Researcher: The target is the addiction module antitoxin RelB from Geomonas, possibly just one domain: MGLLDQLRETARSQHDAVGLPAWLVEDILALCAAPSLTEGRTELLGLLLRQVEEFDSYAGAGCFGDSVSAATIEGTLNRLRGH

The starting binder is a nanobody, numbered sequentially along its chain: QVQLQESGGGLVQAGGSLRLSCAASGTDRPINIGGWYRQAPGKERELVASIFRLGRTNYADSVKGRFTISRDNAKNTVYLQMNSLKPEDTAVYYCAVRLVRATRDTPLVIYWGQGTQVTVSS

This is the structural model for those sequences.
Amino acid sequence: MGLLDQLRETARSQHDAVGLPAWLVEDILALCAAPSLTEGRTELLGLLLRQVEEFDSYAGAGCFGDSVSAATIEGTLNRLRGH
Amino acid sequence: QVQLQESGGGLVQAGGSLRLSCAASGTDRPINIGGWYRQAPGKERELVASIFRLGRTNYADSVKGRFTISRDNAKNTVYLQMNSLKPEDTAVYYCAVRLVRATRDTPLVIYWGQGTQVTVSS
């Protein structure tokens, strides 16, 4: 399964299972549909996928400090979008 | 009510191995994040290893290459295989889990085990 396919599937799964915000899922899906933003960016896309897989709504609040917040995921999206 | 059933600790000589288990019972909710913290006397509790619902794992630098965390979803259980144990691994090991939400009203709570002593003699 390609990296973009994994991103789409994982974002949808994390929305359903652990409450990854719908606006973030929508932004990830839009990114995956934009070759100009994703071509040649395998390392950064891989980081994004790992962050989505490690998402938790309580990230940054005490326990499981290795979990990832929505803000961190948005930061990686912004890097991919040229921000 | 959710209960964590821990097992597998004990006394072992340096270079030996132990396997810790942590099973979530009293619920149908799968473990979203499971892992172990450890605390040695006089030290702060530290995250040793964690495993996420989709299989991602993370390890403290001090245990990489020696410890392996895994999960058995059918048993709602996480495991910590500890190889090449060193005296500095001596600590009380606490299982911690966060379960997948049952409904959007379900509070996100960390469940903690009672702790399991691991002692590594030289």

Where does it sit?

Modeller: CDR2 faces a helical surface bearing target Q14, E53 and E54, and reaches D66 in a loop. Framework and CDR3 residues cover that loop's C63 and F64. Every structure and binding outcome here is a model's prediction rather than a measurement.

Researcher: What does I110→L do in CDR3?

Modeller: It gives a poorer predicted binder. Both side chains rest on target C63 and F64, and binder R101 even gains backbone hydrogen bonds, so the contacts leave the decline unexplained.

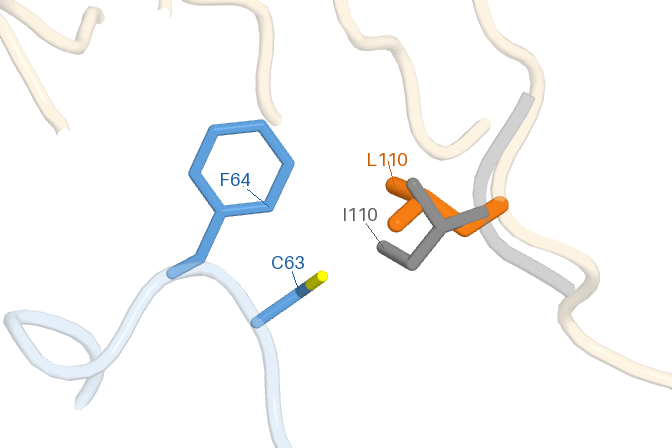
I110→L beside target C63 and F64, with the old side chain gray, the new one orange and target residues blue. Dashes in these pictures mark polar contacts in a single prediction; only those that persist from model to model count as bonds in the text.

Researcher: And I110→L together with N58→K in CDR2?

Modeller: The mutant ranks about level, so the starting design remains the current lead. Asparagine hydrogen-bonds to target R50, E54 and D66; lysine forms a salt bridge with E54 and bonds to D66's backbone. Since I110→L alone ranks lower, lysine probably compensates.

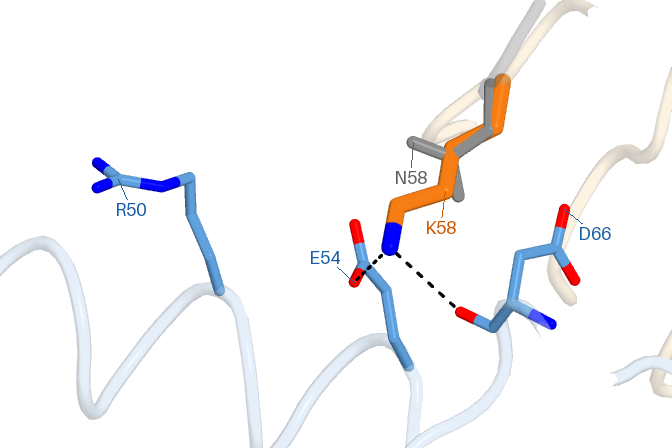
N58→K with target R50, E54 and D66.

Researcher: What about V97→N in CDR3?

Modeller: Predicted affinity falls. Either residue only grazes target F64, but binder L47 loses its contact with that ring and binder N58 its bond to target R50. The effect may be indirect.

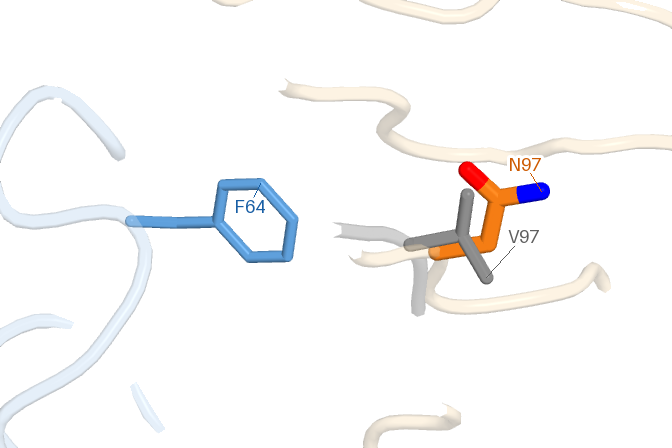
V97→N near target F64.

Researcher: R53→Y in CDR2, with A96→Q in CDR3?

Modeller: That mutant is far less likely to bind, by the model, which cannot place it reliably. Arginine's hydrogen bonds to target S13 and Q14 are at stake, as is alanine's fit against target F64. Either could be responsible.

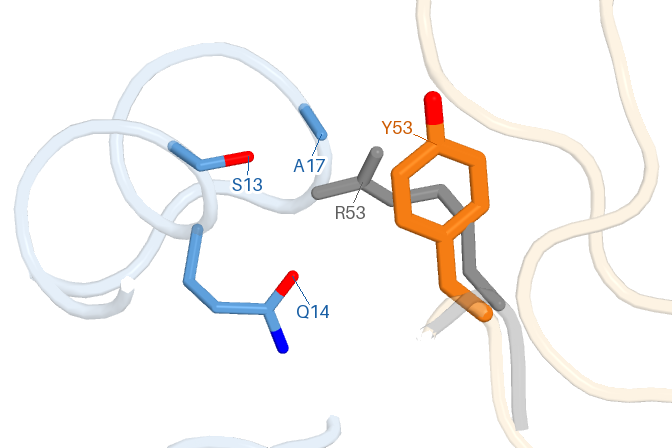
R53→Y with target S13, Q14 and A17.

Researcher: How about R56→K in CDR2 and R98→S in CDR3?

Modeller: The modelled interface deteriorates. The binder shifts, and the arginines' salt bridges to target E53 and D56 disappear. Lysine moves to target D66, S67 and V68, while serine hardly reaches F64.

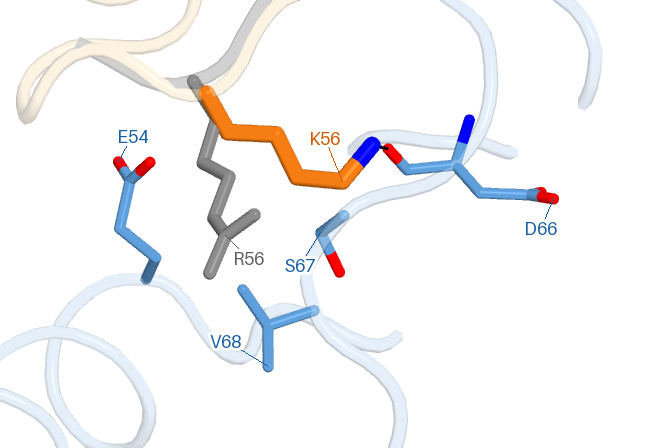
R56→K with target E54, D66, S67 and V68, the old binder superimposed on the new pose.

Researcher: Take F52→Y and L54→F in CDR2, plus V100→T in CDR3.

Modeller: This is a better predicted binder and becomes the current lead. Tyrosine's hydroxyl allows hydrogen bonds to target D66 and the S67 backbone. Phenylalanine keeps leucine's contacts with target Q14 and E53 and extends to T10. Threonine settles against target A17, which valine only brushes. The credit cannot be divided.

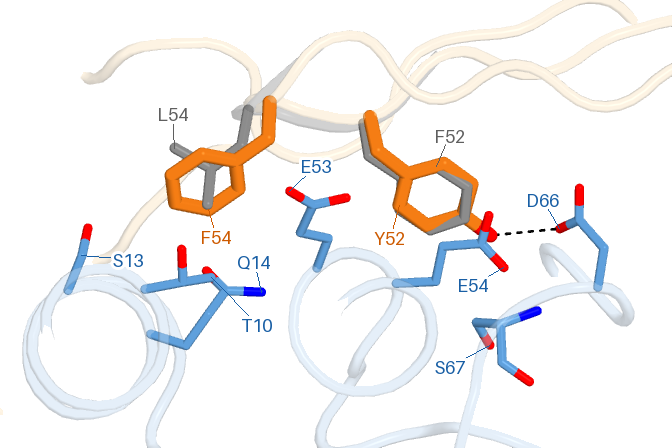
F52→Y and L54→F with target T10, Q14, E53, E54, D66 and S67.

Researcher: What happens with S50→T and N58→D in CDR2?

Modeller: It ranks lower. Both positions lose their hydrogen bonds to target D66. Aspartate also puts negative charge beside target E54 and D66, which plausibly repel it.

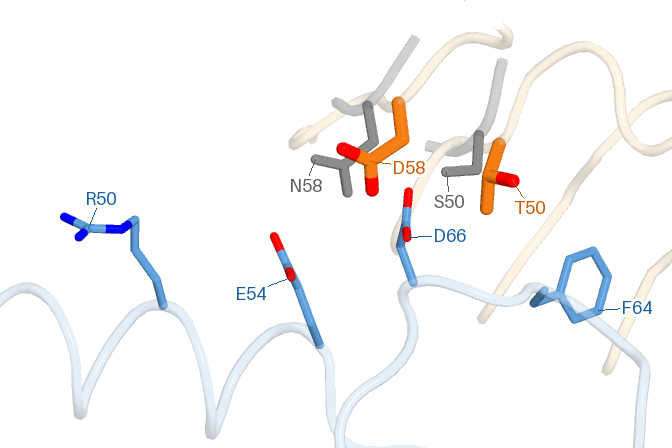
N58→D and S50→T with target R50, E54, F64 and D66.

Researcher: And Y52→F with R98→S?

Modeller: Predicted affinity falls sharply. The ring loses its hydrogen bonds and leaves target E54 and D66 for A59, staying against S67. Serine gives up arginine's salt bridge to target D56 and its contact with Y58. Either loss, or both, may matter.

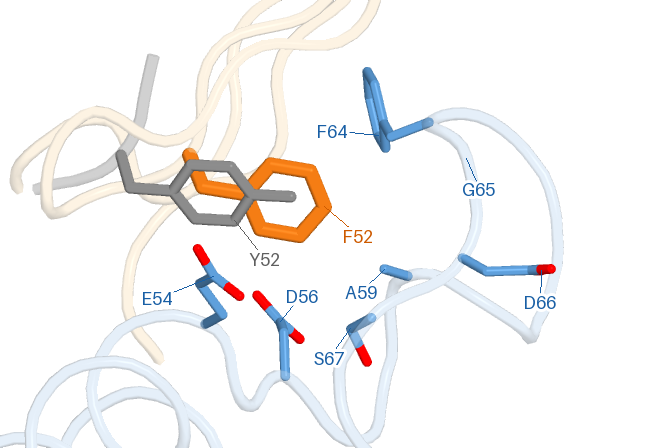
Y52→F with target E54, A59, D66 and S67.

Researcher: T100→D and L108→F, both in CDR3?

Modeller: The result is a much poorer predicted binder. Aspartate still touches target A17, and phenylalanine adds target S57 to leucine's V18 and Y58. However, binder Y37 and W112 stop resting on target C63. The bulk or the charge may disturb the fit.

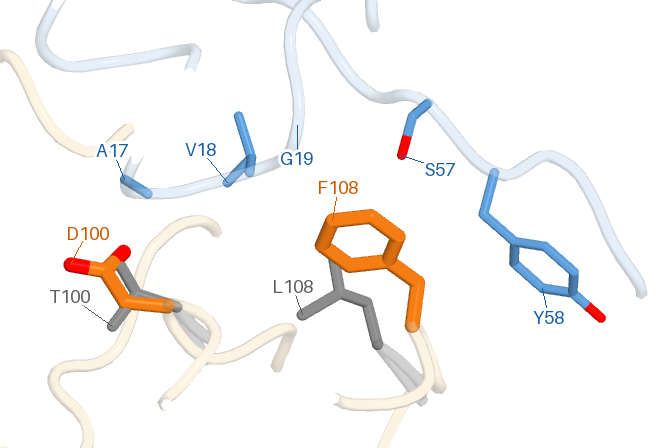
L108→F and T100→D with target A17, V18, S57 and Y58.

Researcher: What of N58→K with Y59→H in CDR2?

Modeller: The modelled interface improves, making this the current lead. Lysine trades asparagine's hydrogen bond to target D66 for one to its backbone and adds a salt bridge with target E54. Neither residue at binder position 59 touches the target consistently. Charge pairing is the likelier explanation, though histidine could contribute indirectly.

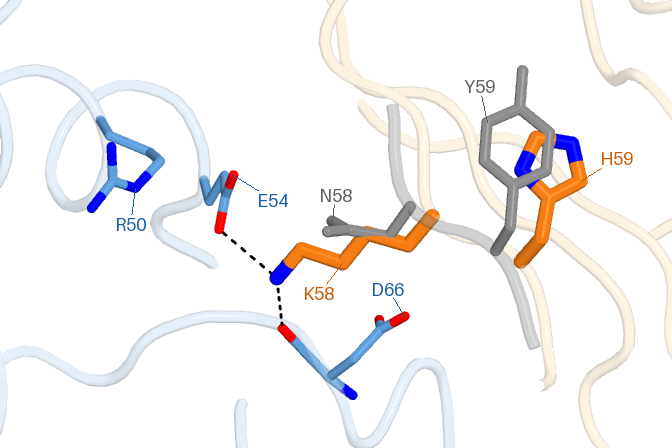
N58→K and Y59→H with target R50, E54 and D66.

Researcher: Y52→D, along with R101→I in CDR3?

Modeller: That ranks far lower. Aspartate loses tyrosine's packing and hydrogen bonds and brings negative charge to an acidic patch. Isoleucine keeps the main-chain bond to target A17 but cannot replace arginine's bonds to the backbone of target H15 and D16.

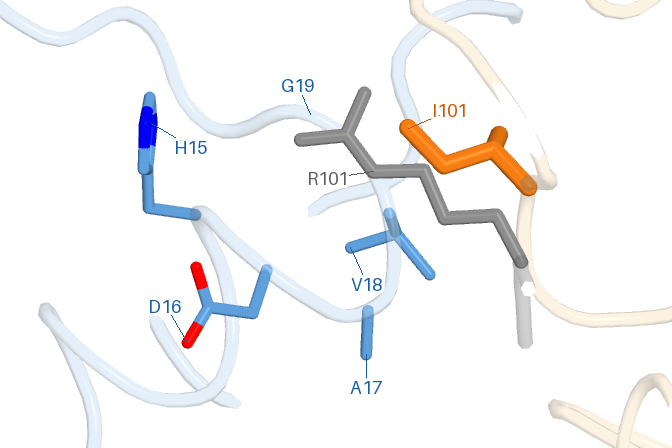
R101→I with target H15, D16, A17 and V18.

Researcher: Suppose we combine K58→N and T100→L.

Modeller: Binding becomes less likely, by the model. Asparagine bonds to target D66 but forfeits the salt bridge with target E54, consistent with lysine suiting this spot. Leucine touches target A17 as threonine does, so its share is unclear.

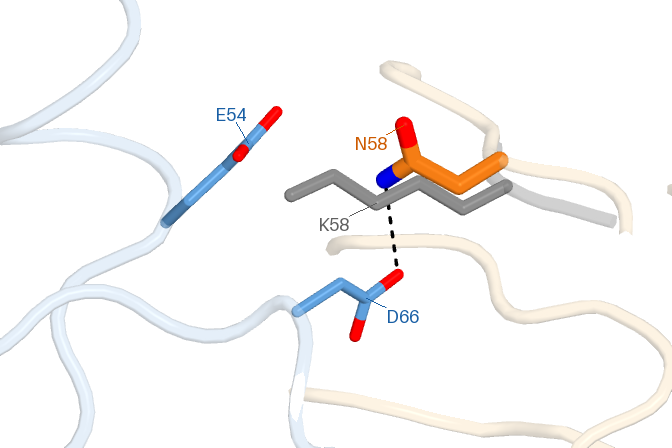
K58→N with target E54 and D66.

Researcher: What about G35→M in CDR1 with Y52→F?

Modeller: Predicted affinity rises, and this is now the current lead. Methionine adds a side chain that lightly touches target C63 and F64. Phenylalanine loses tyrosine's hydrogen bonds but lies against target E54 and D66, and binder L47 and S50 also close on D66. The hydroxyl seems dispensable here, although neither mutation is isolated.

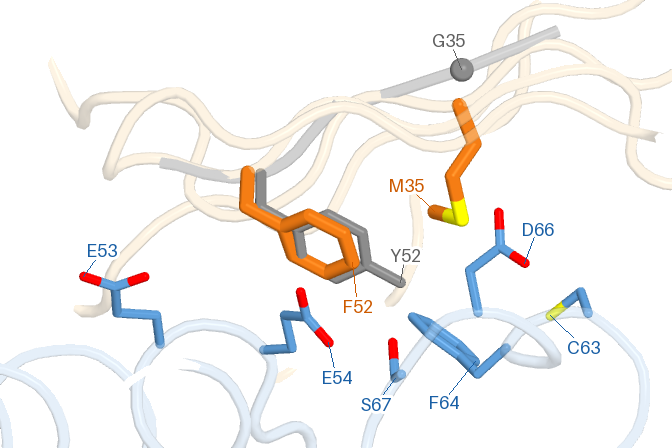
Y52→F and G35→M with target E54, C63, F64, D66 and S67.

Researcher: F54→L, R98→L and L108→W together?

Modeller: The modelled interface deteriorates badly. The binder moves, with L54 keeping target Q14 but losing T10 and E53. Binder L98 cannot form arginine's salt bridge with target D56, and tryptophan sits on target Y58 instead of V18. No single cause stands out.

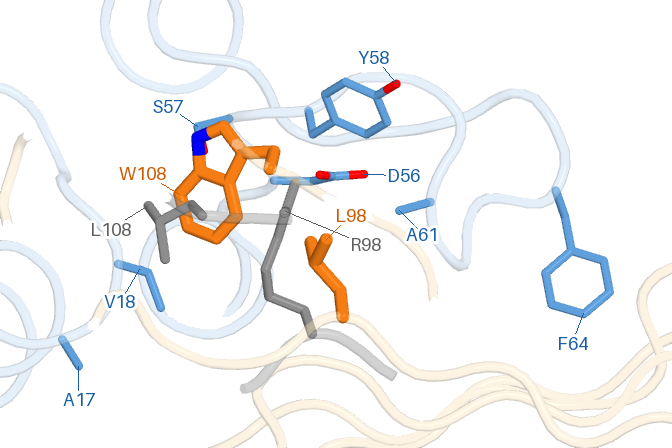
L108→W and R98→L with target V18, D56, Y58 and F64.

Researcher: And F54→I, K58→N and T100→V?

Modeller: This mutant ranks far lower, with no dependable docking arrangement. It removes the ring spanning target T10, Q14 and E53, the charge pairing with target E54, and a hydroxyl near target A17. The losses may add up.

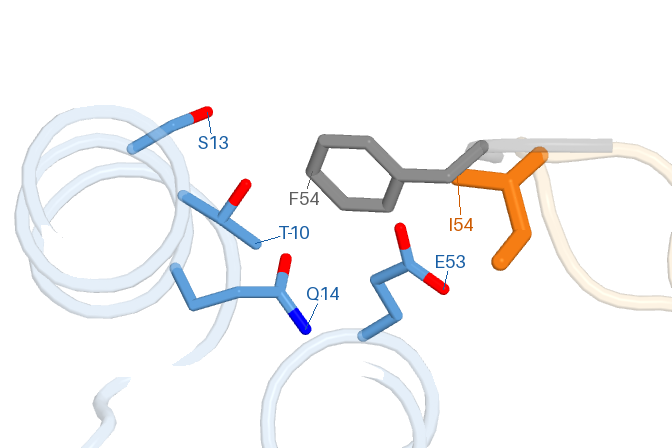
F54→I with target T10, S13, Q14 and E53.

Researcher: How does R56→E with K58→G fare?

Modeller: It is much less likely to bind, by the model, and its placement is uncertain. Both original residues form salt bridges with target E54. Reversing one charge and deleting the other probably leaves CDR2 ill matched to this acidic surface.

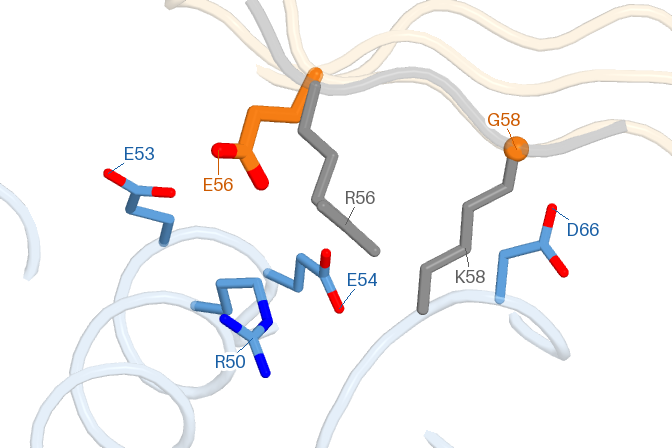
R56→E and K58→G with target R50, E53, E54 and D66, the mutant superimposed on the earlier design's pose.

Researcher: F54→G with T100→P?

Modeller: Predicted affinity drops steeply. Glycine gives up target T10 and Q14 and scarcely reaches E53, and the binder shifts. Proline still touches target A17 but may constrain CDR3, so the missing ring need not be the whole cause.

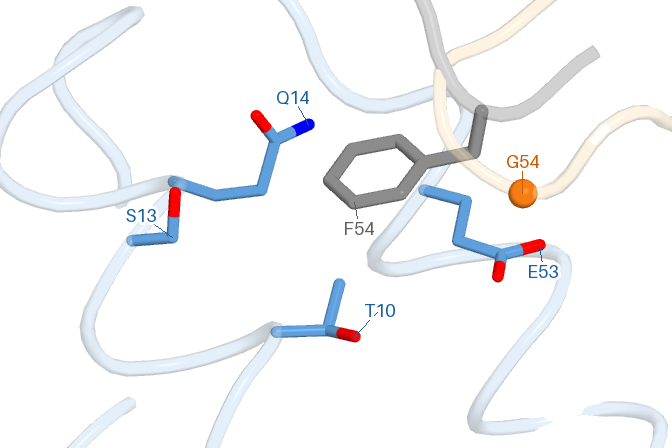
F54→G with target T10, S13, Q14 and E53.

Researcher: What does R98→V do alone?

Modeller: It ranks higher and becomes the current lead. Arginine's salt bridge to target D56 and contact with F64 give way to valine lying against target Y58. The binder repositions, with N32 bonding to target S57, and I33 and M35 meeting target A61. A compact, branched side chain may suit this arrangement. The mutants with serine or leucine here carry other mutations, so their declines do not show that the salt bridge is needed.

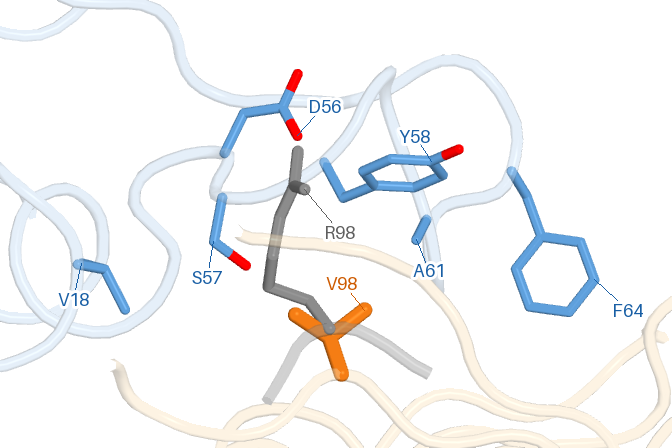
R98→V with target D56, S57, Y58, A61 and F64.

Researcher: Which design comes out best overall?

Modeller: That one, a far better predicted binder than the start, with a confidently modelled interface. It carries G35→M, L54→F, N58→K, Y59→H, R98→V and V100→T, while position 52 is back to phenylalanine.

Its sequence is: QVQLQESGGGLVQAGGSLRLSCAASGTDRPINIGMWYRQAPGKERELVASIFRFGRTKHADSVKGRFTISRDNAKNTVYLQMNSLKPEDTAVYYCAVVLTRATRDTPLVIYWGQGTQVTVSS

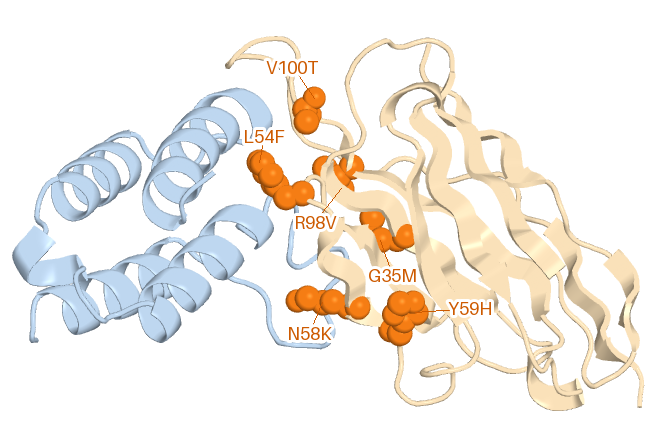
The final complex, target pale blue and binder pale orange, with side chains that differ from the start as orange spheres.

Researcher: So what does this target want from a binder?

Modeller: The predictions favor positive side chains at binder 56 and 58, with arginine pairing with target E54 and lysine with E54 and D66. They favor aromatic rings at binder 52, against target E54, and at 54, across target T10, Q14 and E53. Binder R53 supplies hydrogen bonds to target S13 and Q14, and binder R101 to the backbone of H15 through A17.

Along the target loop, the favored contacts are largely nonpolar: binder V98 and I110 on Y58, I33 and M35 on A61, and L47 on F64. Nearby, binder T100 and L108 cover target A17 and V18.

The predictions argue against acidic residues at binder 52, 56 or 58, shrinking F54, and large rings at 108, though that evidence comes from combined mutations. I110→L and V97→N each rank lower alone in the starting design, so even small CDR3 changes call for care.